Mutations in a nanobody designed against a DUF2007 domain-containing protein from Cyanophyceae

Target sequence: MTDADDVKRKIDVHEGLKNYVIRELQDNGIECEETDWYDRNGDILIVNIEDVPQARKIVQKLKQKFSK

Starting nanobody, numbered sequentially along the chain: QVQLVESGGGSVQAGGSLRLSCAASGKTSSIYVVGWFRQAPGKEREGVAALEWSDGNPYYADSVKGRFTVSLDNAKNTVYLQMNSLKPEDTALYYCAALTKTYYYFYRESAYDYWGQGTQVTVSA

A model of the two together, with the target as the first chain:
């Protein structure tokens, strides 16, 4: 790893959950960057690599909350 | 250093289709992402689509949702942009660009360090 640019990662979020995920990340002090882009797995947010495990848990928690 | 050459631009009526090509040469092993951008007269250049060089995984800007497809022919070092259901607002100069320093800034024009000269797409009503 060479610098700060190498320590970020994308995470995918369902378009209907994006604003909820962003709010929850902010409430947990997780920096994220919103994009206007998507891939086959959903809308794309960018987070720091050290935050990926927590961010994925937040996404999964919200997916379960709203999928039922 | 990487060289990129776009082709396939032209004029088409609304509802039509075009396929753009971006042939890469030079140090292509250094490429992380190839992106497509467009600039209409009087507007800022905007991202359209991108793909990861290693596996062809595509990304799209919301503005072209469901209408454009990006793909890679690895044997030819060529990226394609298939544009369907074209609208007059798609009229623009289309550029391909290569991102050789990192892959997660694919959505940022300023991160792309090699650029083609552009190919014109004109969509008439």
């Amino acid at each position: 790893m060479t610098d700060a640019d190498d320590v970020k990662r994308k995470i995918d979020v369902h378009e209907g959950l994006k604003n909820y995920v962003i709010r929850e990340l902010q409430d947990n002090g997780i920096e994220c960057e919103e994009t206007d882009w998507y891939d086959r797995n959903g809308d794309i947010l960018i987070v720091n690599i050290e935050d990926v495990p927590q961010a994925r848990k937040i996404v999964q928690k919200l997916k379960q909350k709203f999928s039922k | 250093q990487v060289q990129l050459v776009e082709s396939g631009g032209g004029s088409v009526q609304a509802g039509g289709s075009l396929r753009l090509s971006c042939a890469a040469s030079g140090k292509t092993s250094s490429i992380y992402v190839v992106g497509w951008f467009r600039q209409a007269p009087g507007k800022e250049r905007e991202g359209v689509a991108a793909l990861e060089w290693s596996d062809g995984n595509p990304y799209y800007a919301d503005s072209v949702k469901g209408r454009f497809t990006v793909s890679l022919d690895n044997a030819k070092n060529t990226v394609y942009l298939q544009m369907n259901s074209l609208k007059p607002e798609d009229t623009a100069l289309y550029y391909c660009a290569a991102l050789t320093k990192t892959y997660y800034y694919f959505y940022r024009e300023s991160a792309y360090d090699y650029w083609g000269q552009g190919t014109q797409v004109t969509v008439s009503a």

All structures and outcomes were computed rather than measured, so every statement about binding is a prediction drawn from a modelled interface.

1. Y104E, in CDR3 of the nanobody, left predicted binding about the same as in the starting design. The tyrosine had rested against K8 of the target. Glutamate kept that contact and formed a salt bridge with neighbouring R9, while nanobody Y105 gained a hydrogen bond to the target's D6 backbone. The cost of stripping water from the charged groups may have offset these gains, and the starting design remained the current lead.

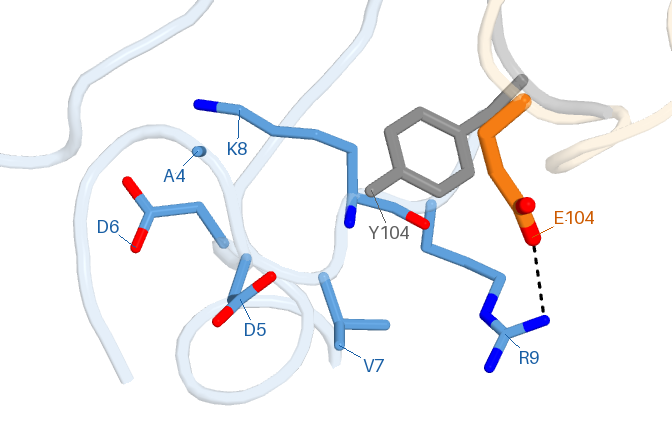
Y104E beside target residues A4 to R9, with the old side chain gray, the new one orange and the target's residues blue. Each close-up shows one of several predicted models, with close polar atoms joined by dashes; the text follows the consensus of the predictions, so the two can differ.

2. The CDR3 mutation F106L was predicted to weaken binding and was discarded. Phenylalanine had lain against the target's W37 and I44, whereas the leucine variant could not be placed reliably on the target. Leucine is also hydrophobic, but it may have lacked the reach and flat face that this patch required.

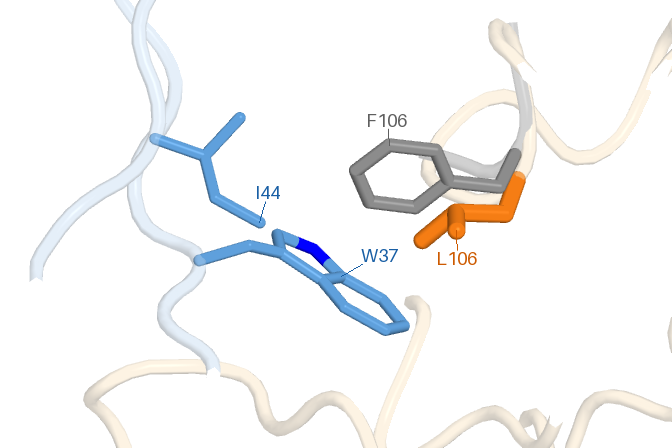
F106L with target residues W37 and I44.

3. T102L, also in CDR3, made no appreciable difference to predicted binding. Threonine had no persistent contact with the target, and leucine reached its D6. A hydrocarbon side chain has little to offer a charged aspartate, which may explain the lack of benefit. The current lead was unchanged.

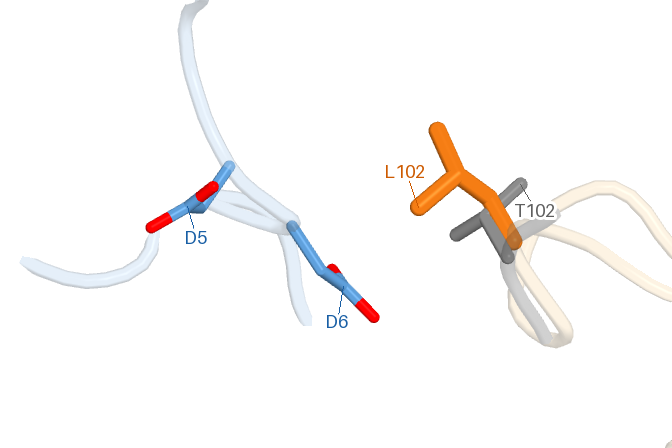
T102L near target residues D5 and D6.

4. N57W in CDR2 was combined with Y104W, Y107F and R108N in CDR3, and the set was predicted to weaken binding greatly. Previously, N57 had grazed the target's R40, Y104 had met K8, and R108 had formed a salt bridge with E33. Y107 had hydrogen-bonded to E33 and also lain against T35, W37 and I46. The variant gave no dependable model of the complex and was dropped. It added bulk and removed both polar links to E33 at once, so no single mutation could be blamed.

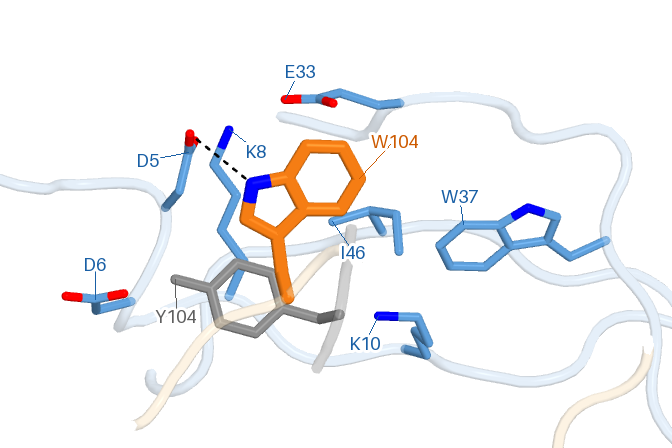
Y104W, one of this round's mutations, with target residues including K8, E33, W37 and I46.

5. With F106Y, binding was predicted to weaken, and phenylalanine was retained. The variant had no well-defined position on the target, although tyrosine differs by only a hydroxyl. That group may have crowded the target's W37 and I44 or lacked a polar partner there. Together with round 2, this suggested that the site favored a ring without polar substituents.

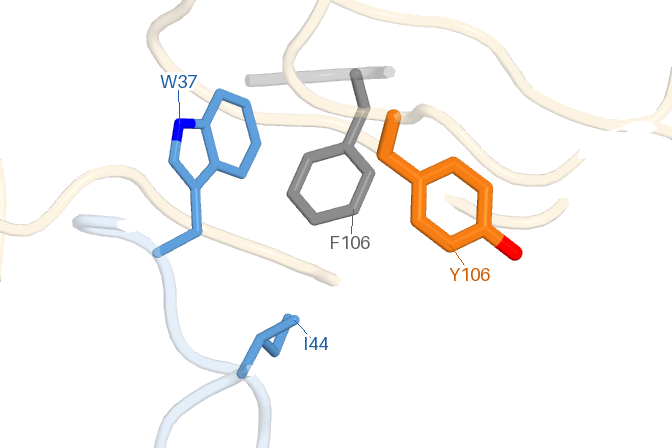
F106Y alongside W37 and I44 of the target.

6. Predicted binding was essentially unchanged by Y105F in CDR3. Removing the hydroxyl eliminated a hydrogen bond to the target's D5, and phenylalanine found no lasting contact in its place. The bond apparently contributed little, as is common where water competes for the same groups. The mutation was not adopted.

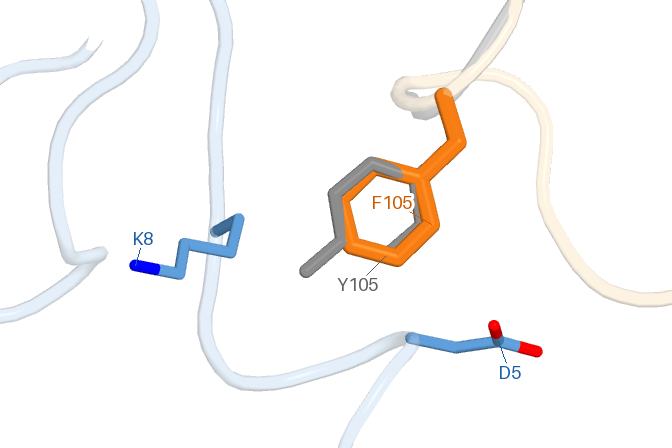
Y105F near target residues D5 and K8.

7. R108W was likewise predicted to neither strengthen nor weaken binding. Arginine's salt bridge with the target's E33 gave way to a glancing contact from tryptophan. This charge pair therefore seemed dispensable when the rest of the interface was intact, and the starting design stayed in place.

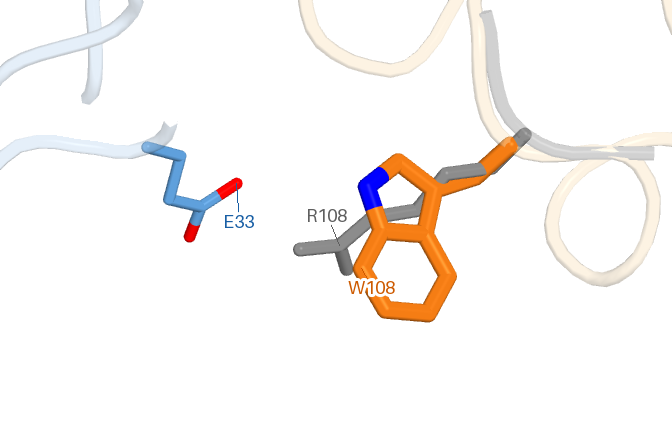
R108W with E33 of the target.

8. The CDR2 mutation N57Y was predicted to strengthen binding. Asparagine had only brushed the target's R40, but tyrosine lay against D39 and R40 and hydrogen-bonded to D39 and N41. Its greater length, with a ring for packing and a hydroxyl for hydrogen bonding, probably suited this polar stretch. The variant became the current lead.

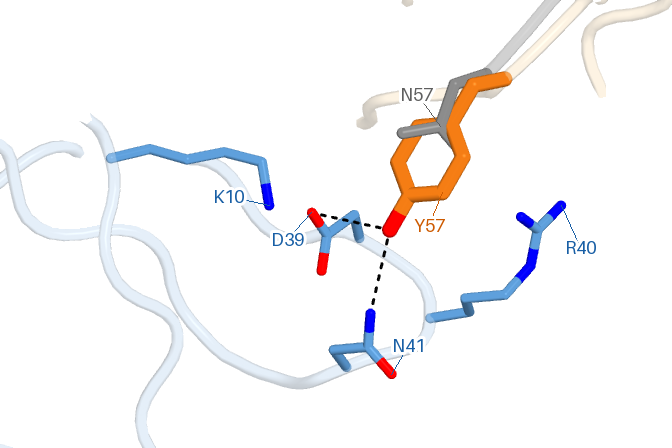
N57Y among target residues K10, D39, R40 and N41.

9. A large weakening of predicted binding followed Y107G, which was rejected. Tyrosine had spanned the target's E33, T35, W37 and I46, with a hydrogen bond to E33, and without it no reliable binding arrangement emerged. Glycine removes the whole side chain and loosens the backbone, so both lost packing and a more mobile CDR3 could have contributed.

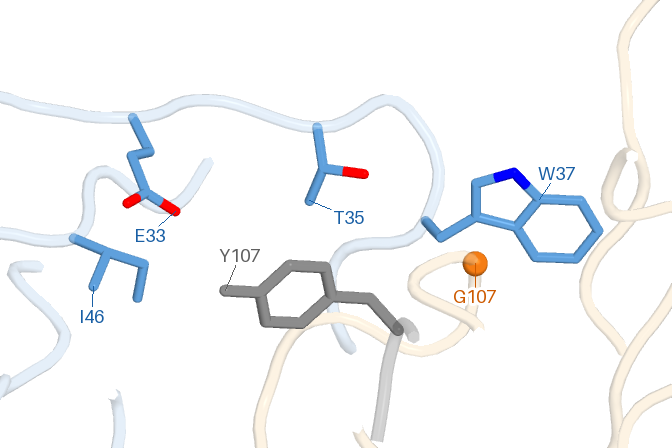
Y107G with target residues E33, T35, W37 and I46.

10. Y103K, in CDR3, was predicted to strengthen binding and joined N57Y in the current lead. Neither side chain made sustained contact with the target, but the surroundings shifted. Nanobody T102 gained a hydrogen bond to the target's D6, and Y105 settled against D6 and bonded to the V7 backbone. Meanwhile, nanobody A61 lost contact with W37, and Y107 with E33. The benefit appeared indirect, perhaps arising from an altered loop shape or from longer-range attraction to the target's acidic residues.

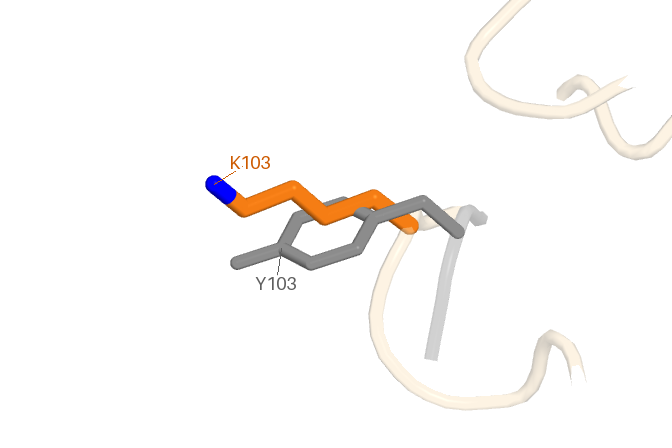
Y103K, with no target residue close enough to be drawn.

11. Y59W, in CDR2, was predicted to weaken binding sharply and was set aside. Tyrosine had fitted against the target's K10, W37, D39 and I44, and tryptophan kept all of these except K10. The CDR3 contacts with D6 and V7 gained in round 10 disappeared, while those lost in that round returned. The larger ring may have disturbed the seating of the nanobody, although the contacts alone did not explain so large a loss.

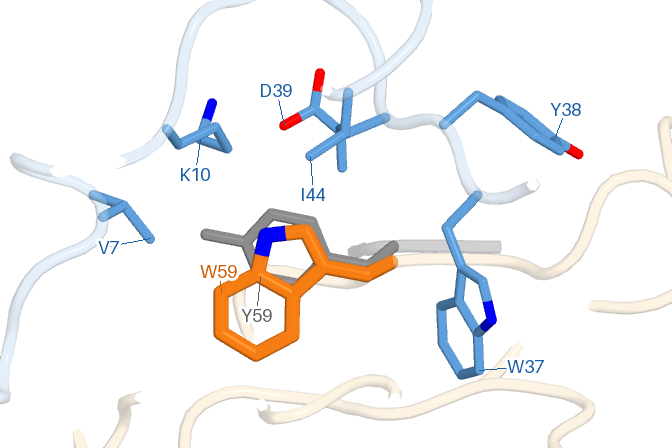
Y59W with target residues including K10, W37, D39 and I44.

12. Made together, A50L, Y104F, Y105V and F106Y were predicted to weaken binding severely, and none was kept. In CDR2, leucine at position 50 touched the target's W37 as alanine had. In CDR3, F104 retained the contact Y104 now had with R9 but not with D6, and V105 gave up the tyrosine's backbone hydrogen bonds and packing along D5 to K8. Y106 left K10, W37 and I44 to hydrogen-bond with D6 and touch D5. That displacement was consistent with round 5, but its share of the loss could not be separated.

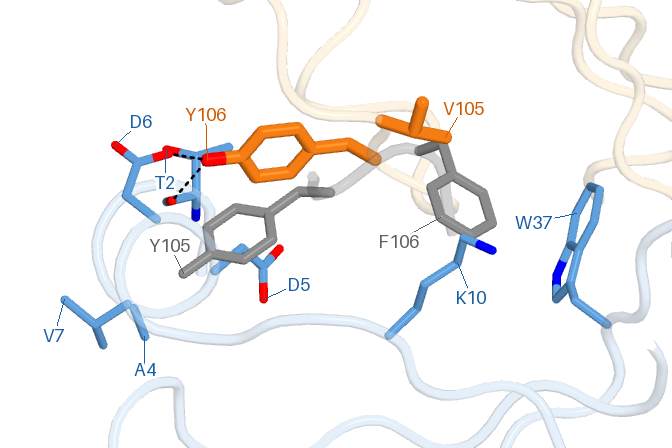
F106Y and Y105V with target residues including D5, D6, V7, K10 and W37.

13. Binding was predicted to weaken with Y59L, so the current lead stood. Leucine held on to the target's W37 but no longer reached K10, D39 or I44, and nanobody F106 also lost K10. Since both a smaller and a larger replacement had fared worse, tyrosine seemed well matched to the size and mixed polarity of this site.

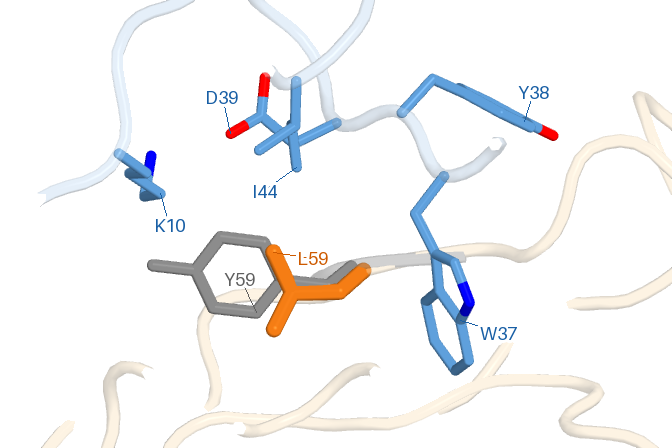
Y59L with target residues K10, W37, Y38, D39 and I44.

14. F106D was predicted to weaken binding substantially and was not carried forward. Aspartate maintained none of phenylalanine's contacts with the target's K10, W37 and I44. The loop also shifted, with nanobody T102, Y104 and Y105 losing contacts to the target's D6 and Y104 moving toward V7 and I49. A short, charged side chain was presumably even less able than leucine or tyrosine to cover the hydrophobic patch.

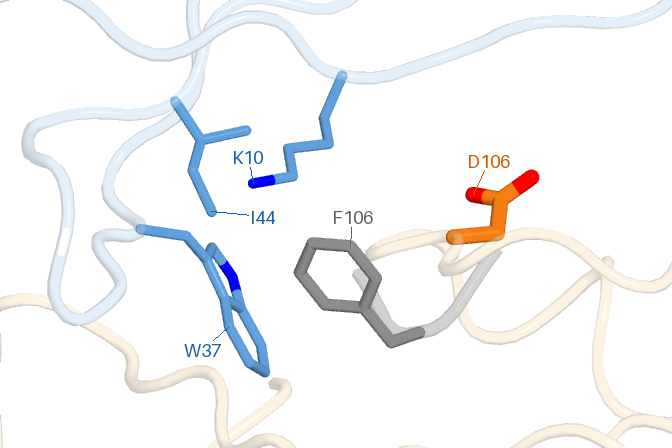
F106D beside target residues K10, W37 and I44.

15. Y104I was predicted to strengthen binding, giving a new current lead. Where tyrosine had touched the target's D6 and R9, isoleucine nestled among A4, K8, R9 and I46, and its backbone hydrogen-bonded to D5. Nanobody T102 exchanged D6 for D5 as its partner, and the K103 backbone also bonded to D5, while Y105 lost contacts with D6 and V7. The compact aliphatic side chain probably fitted a hollow lined by A4, I46 and the hydrocarbon portions of K8 and R9, drawing the loop toward D5.

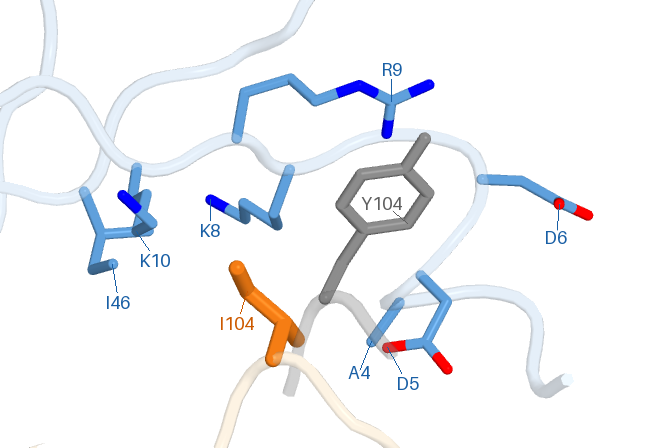
Y104I among target residues including A4, D5, K8, R9 and I46.

16. I104D, by contrast, was predicted to weaken binding greatly. Aspartate formed a salt bridge with the target's R9, but isoleucine's packing was lost, along with the hydrogen bonds from nanobody positions 102 to 104 to D5. As in round 1, pairing with R9 brought no net advantage. The heavier penalty here probably reflected how much more isoleucine had been contributing than the original tyrosine, and I104 was retained.

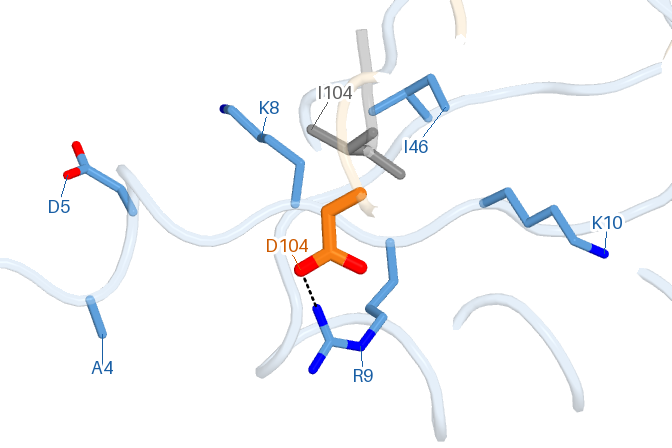
I104D with target residues including D5, K8, R9 and I46.

17. The combination of E52D in CDR2 with T102S, Y105L and E109A in CDR3 was predicted to strengthen binding, and all were taken into the current lead. S102 preserved the hydrogen bond to the target's D5, and L105 touched A4 as tyrosine had done since the loop shifted. Positions 52 and 109 had no stable target contact before or after. Nanobody I104 extended its packing to D5 and K10, so the smaller neighbours may have let the loop settle more closely. No individual mutation could be credited.

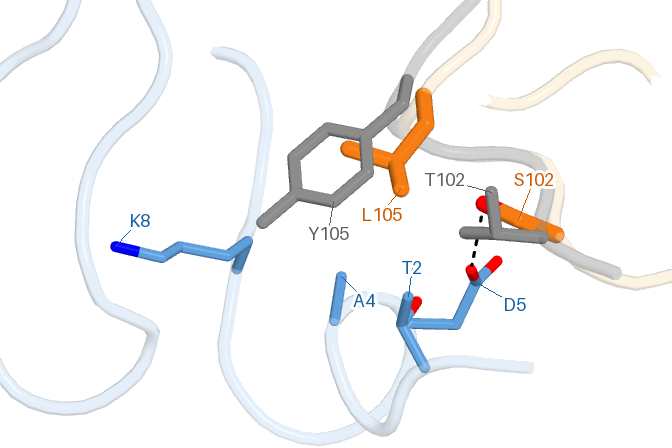
T102S and Y105L with target residues T2, A4, D5 and K8.

18. I104L had little effect on predicted binding. Leucine kept the packing against the target's A4, K8, R9 and I46 and the backbone hydrogen bond to D5, giving up only the packing against D5 and K10. The site seemed to need an aliphatic group of this size more than a particular branching pattern. Isoleucine remained in the current lead.

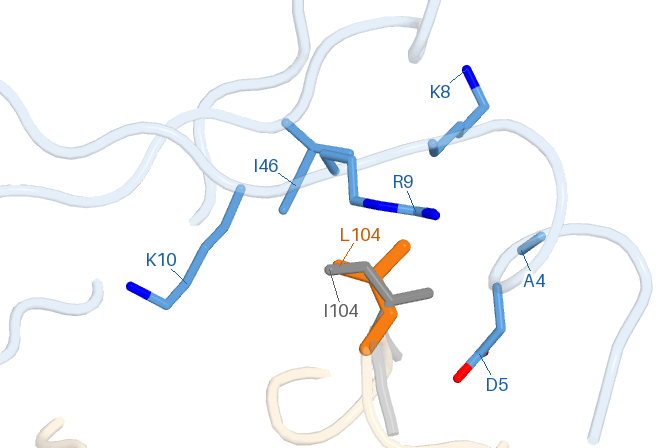
I104L with target residues including A4, K8, R9, K10 and I46.

19. With P58H in CDR2, predicted binding stayed about level, and the mutation was not adopted. Proline had skimmed the target's D39 and R40, while histidine only skimmed D39. Although it lay between the closely engaged Y57 and Y59 of the nanobody, this position appeared to contribute little itself.

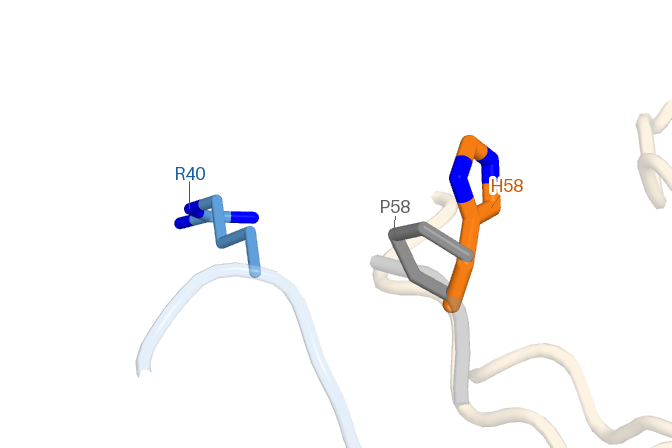
P58H near R40 of the target.

The best design was that of round 17, which carried E52D, N57Y, T102S, Y103K, Y104I, Y105L and E109A. Its interface was modelled with confidence, and it was predicted to bind far more strongly than the starting nanobody.

Final sequence: QVQLVESGGGSVQAGGSLRLSCAASGKTSSIYVVGWFRQAPGKEREGVAALDWSDGYPYYADSVKGRFTVSLDNAKNTVYLQMNSLKPEDTALYYCAALTKSKILFYRASAYDYWGQGTQVTVSA

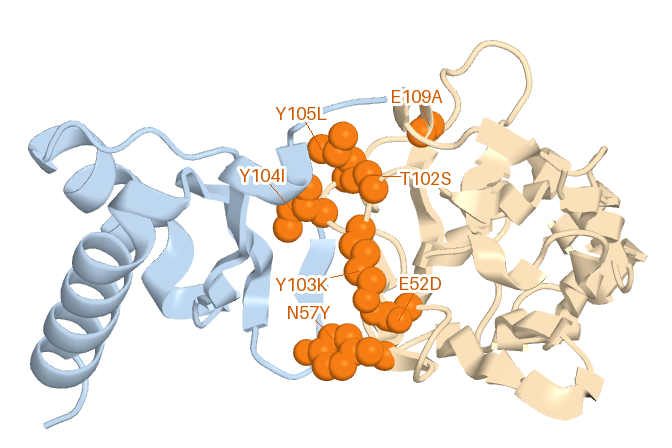
The whole final complex, with the target pale blue, the nanobody pale orange and the side chains that differ from the start shown as orange spheres.

Taken together, the predictions favored a nanobody that enclosed the target's W37 and nearby I44 and I46 with aromatic side chains: Y59, F106 and Y107. They also favored isoleucine or leucine at position 104, among the target's A4, K8, R9 and I46, with positions 102 to 104 hydrogen-bonding to D5. Tyrosine at 57 added packing and polar contacts along the target's D39 to N41, and lysine at 103 appeared to help indirectly. The framework supplied further contacts, with Y60 and G66 bonding to the target's Y38, D62 to D36 and K65 to E15, although none of these was tested by mutation.

Positions 58, 102, 105 and 108 tolerated the single substitutions tried. The changes to avoid, according to the predictions, were enlarging or shrinking Y59, replacing F106 with an aliphatic or more polar residue, removing the side chain of Y107, and trading the hydrophobic fit at 104 for a salt bridge. Despite the many charges on this target, the modelled interface depended more on closely fitting nonpolar surfaces, supported by hydrogen bonds, than on the charge pairs tested.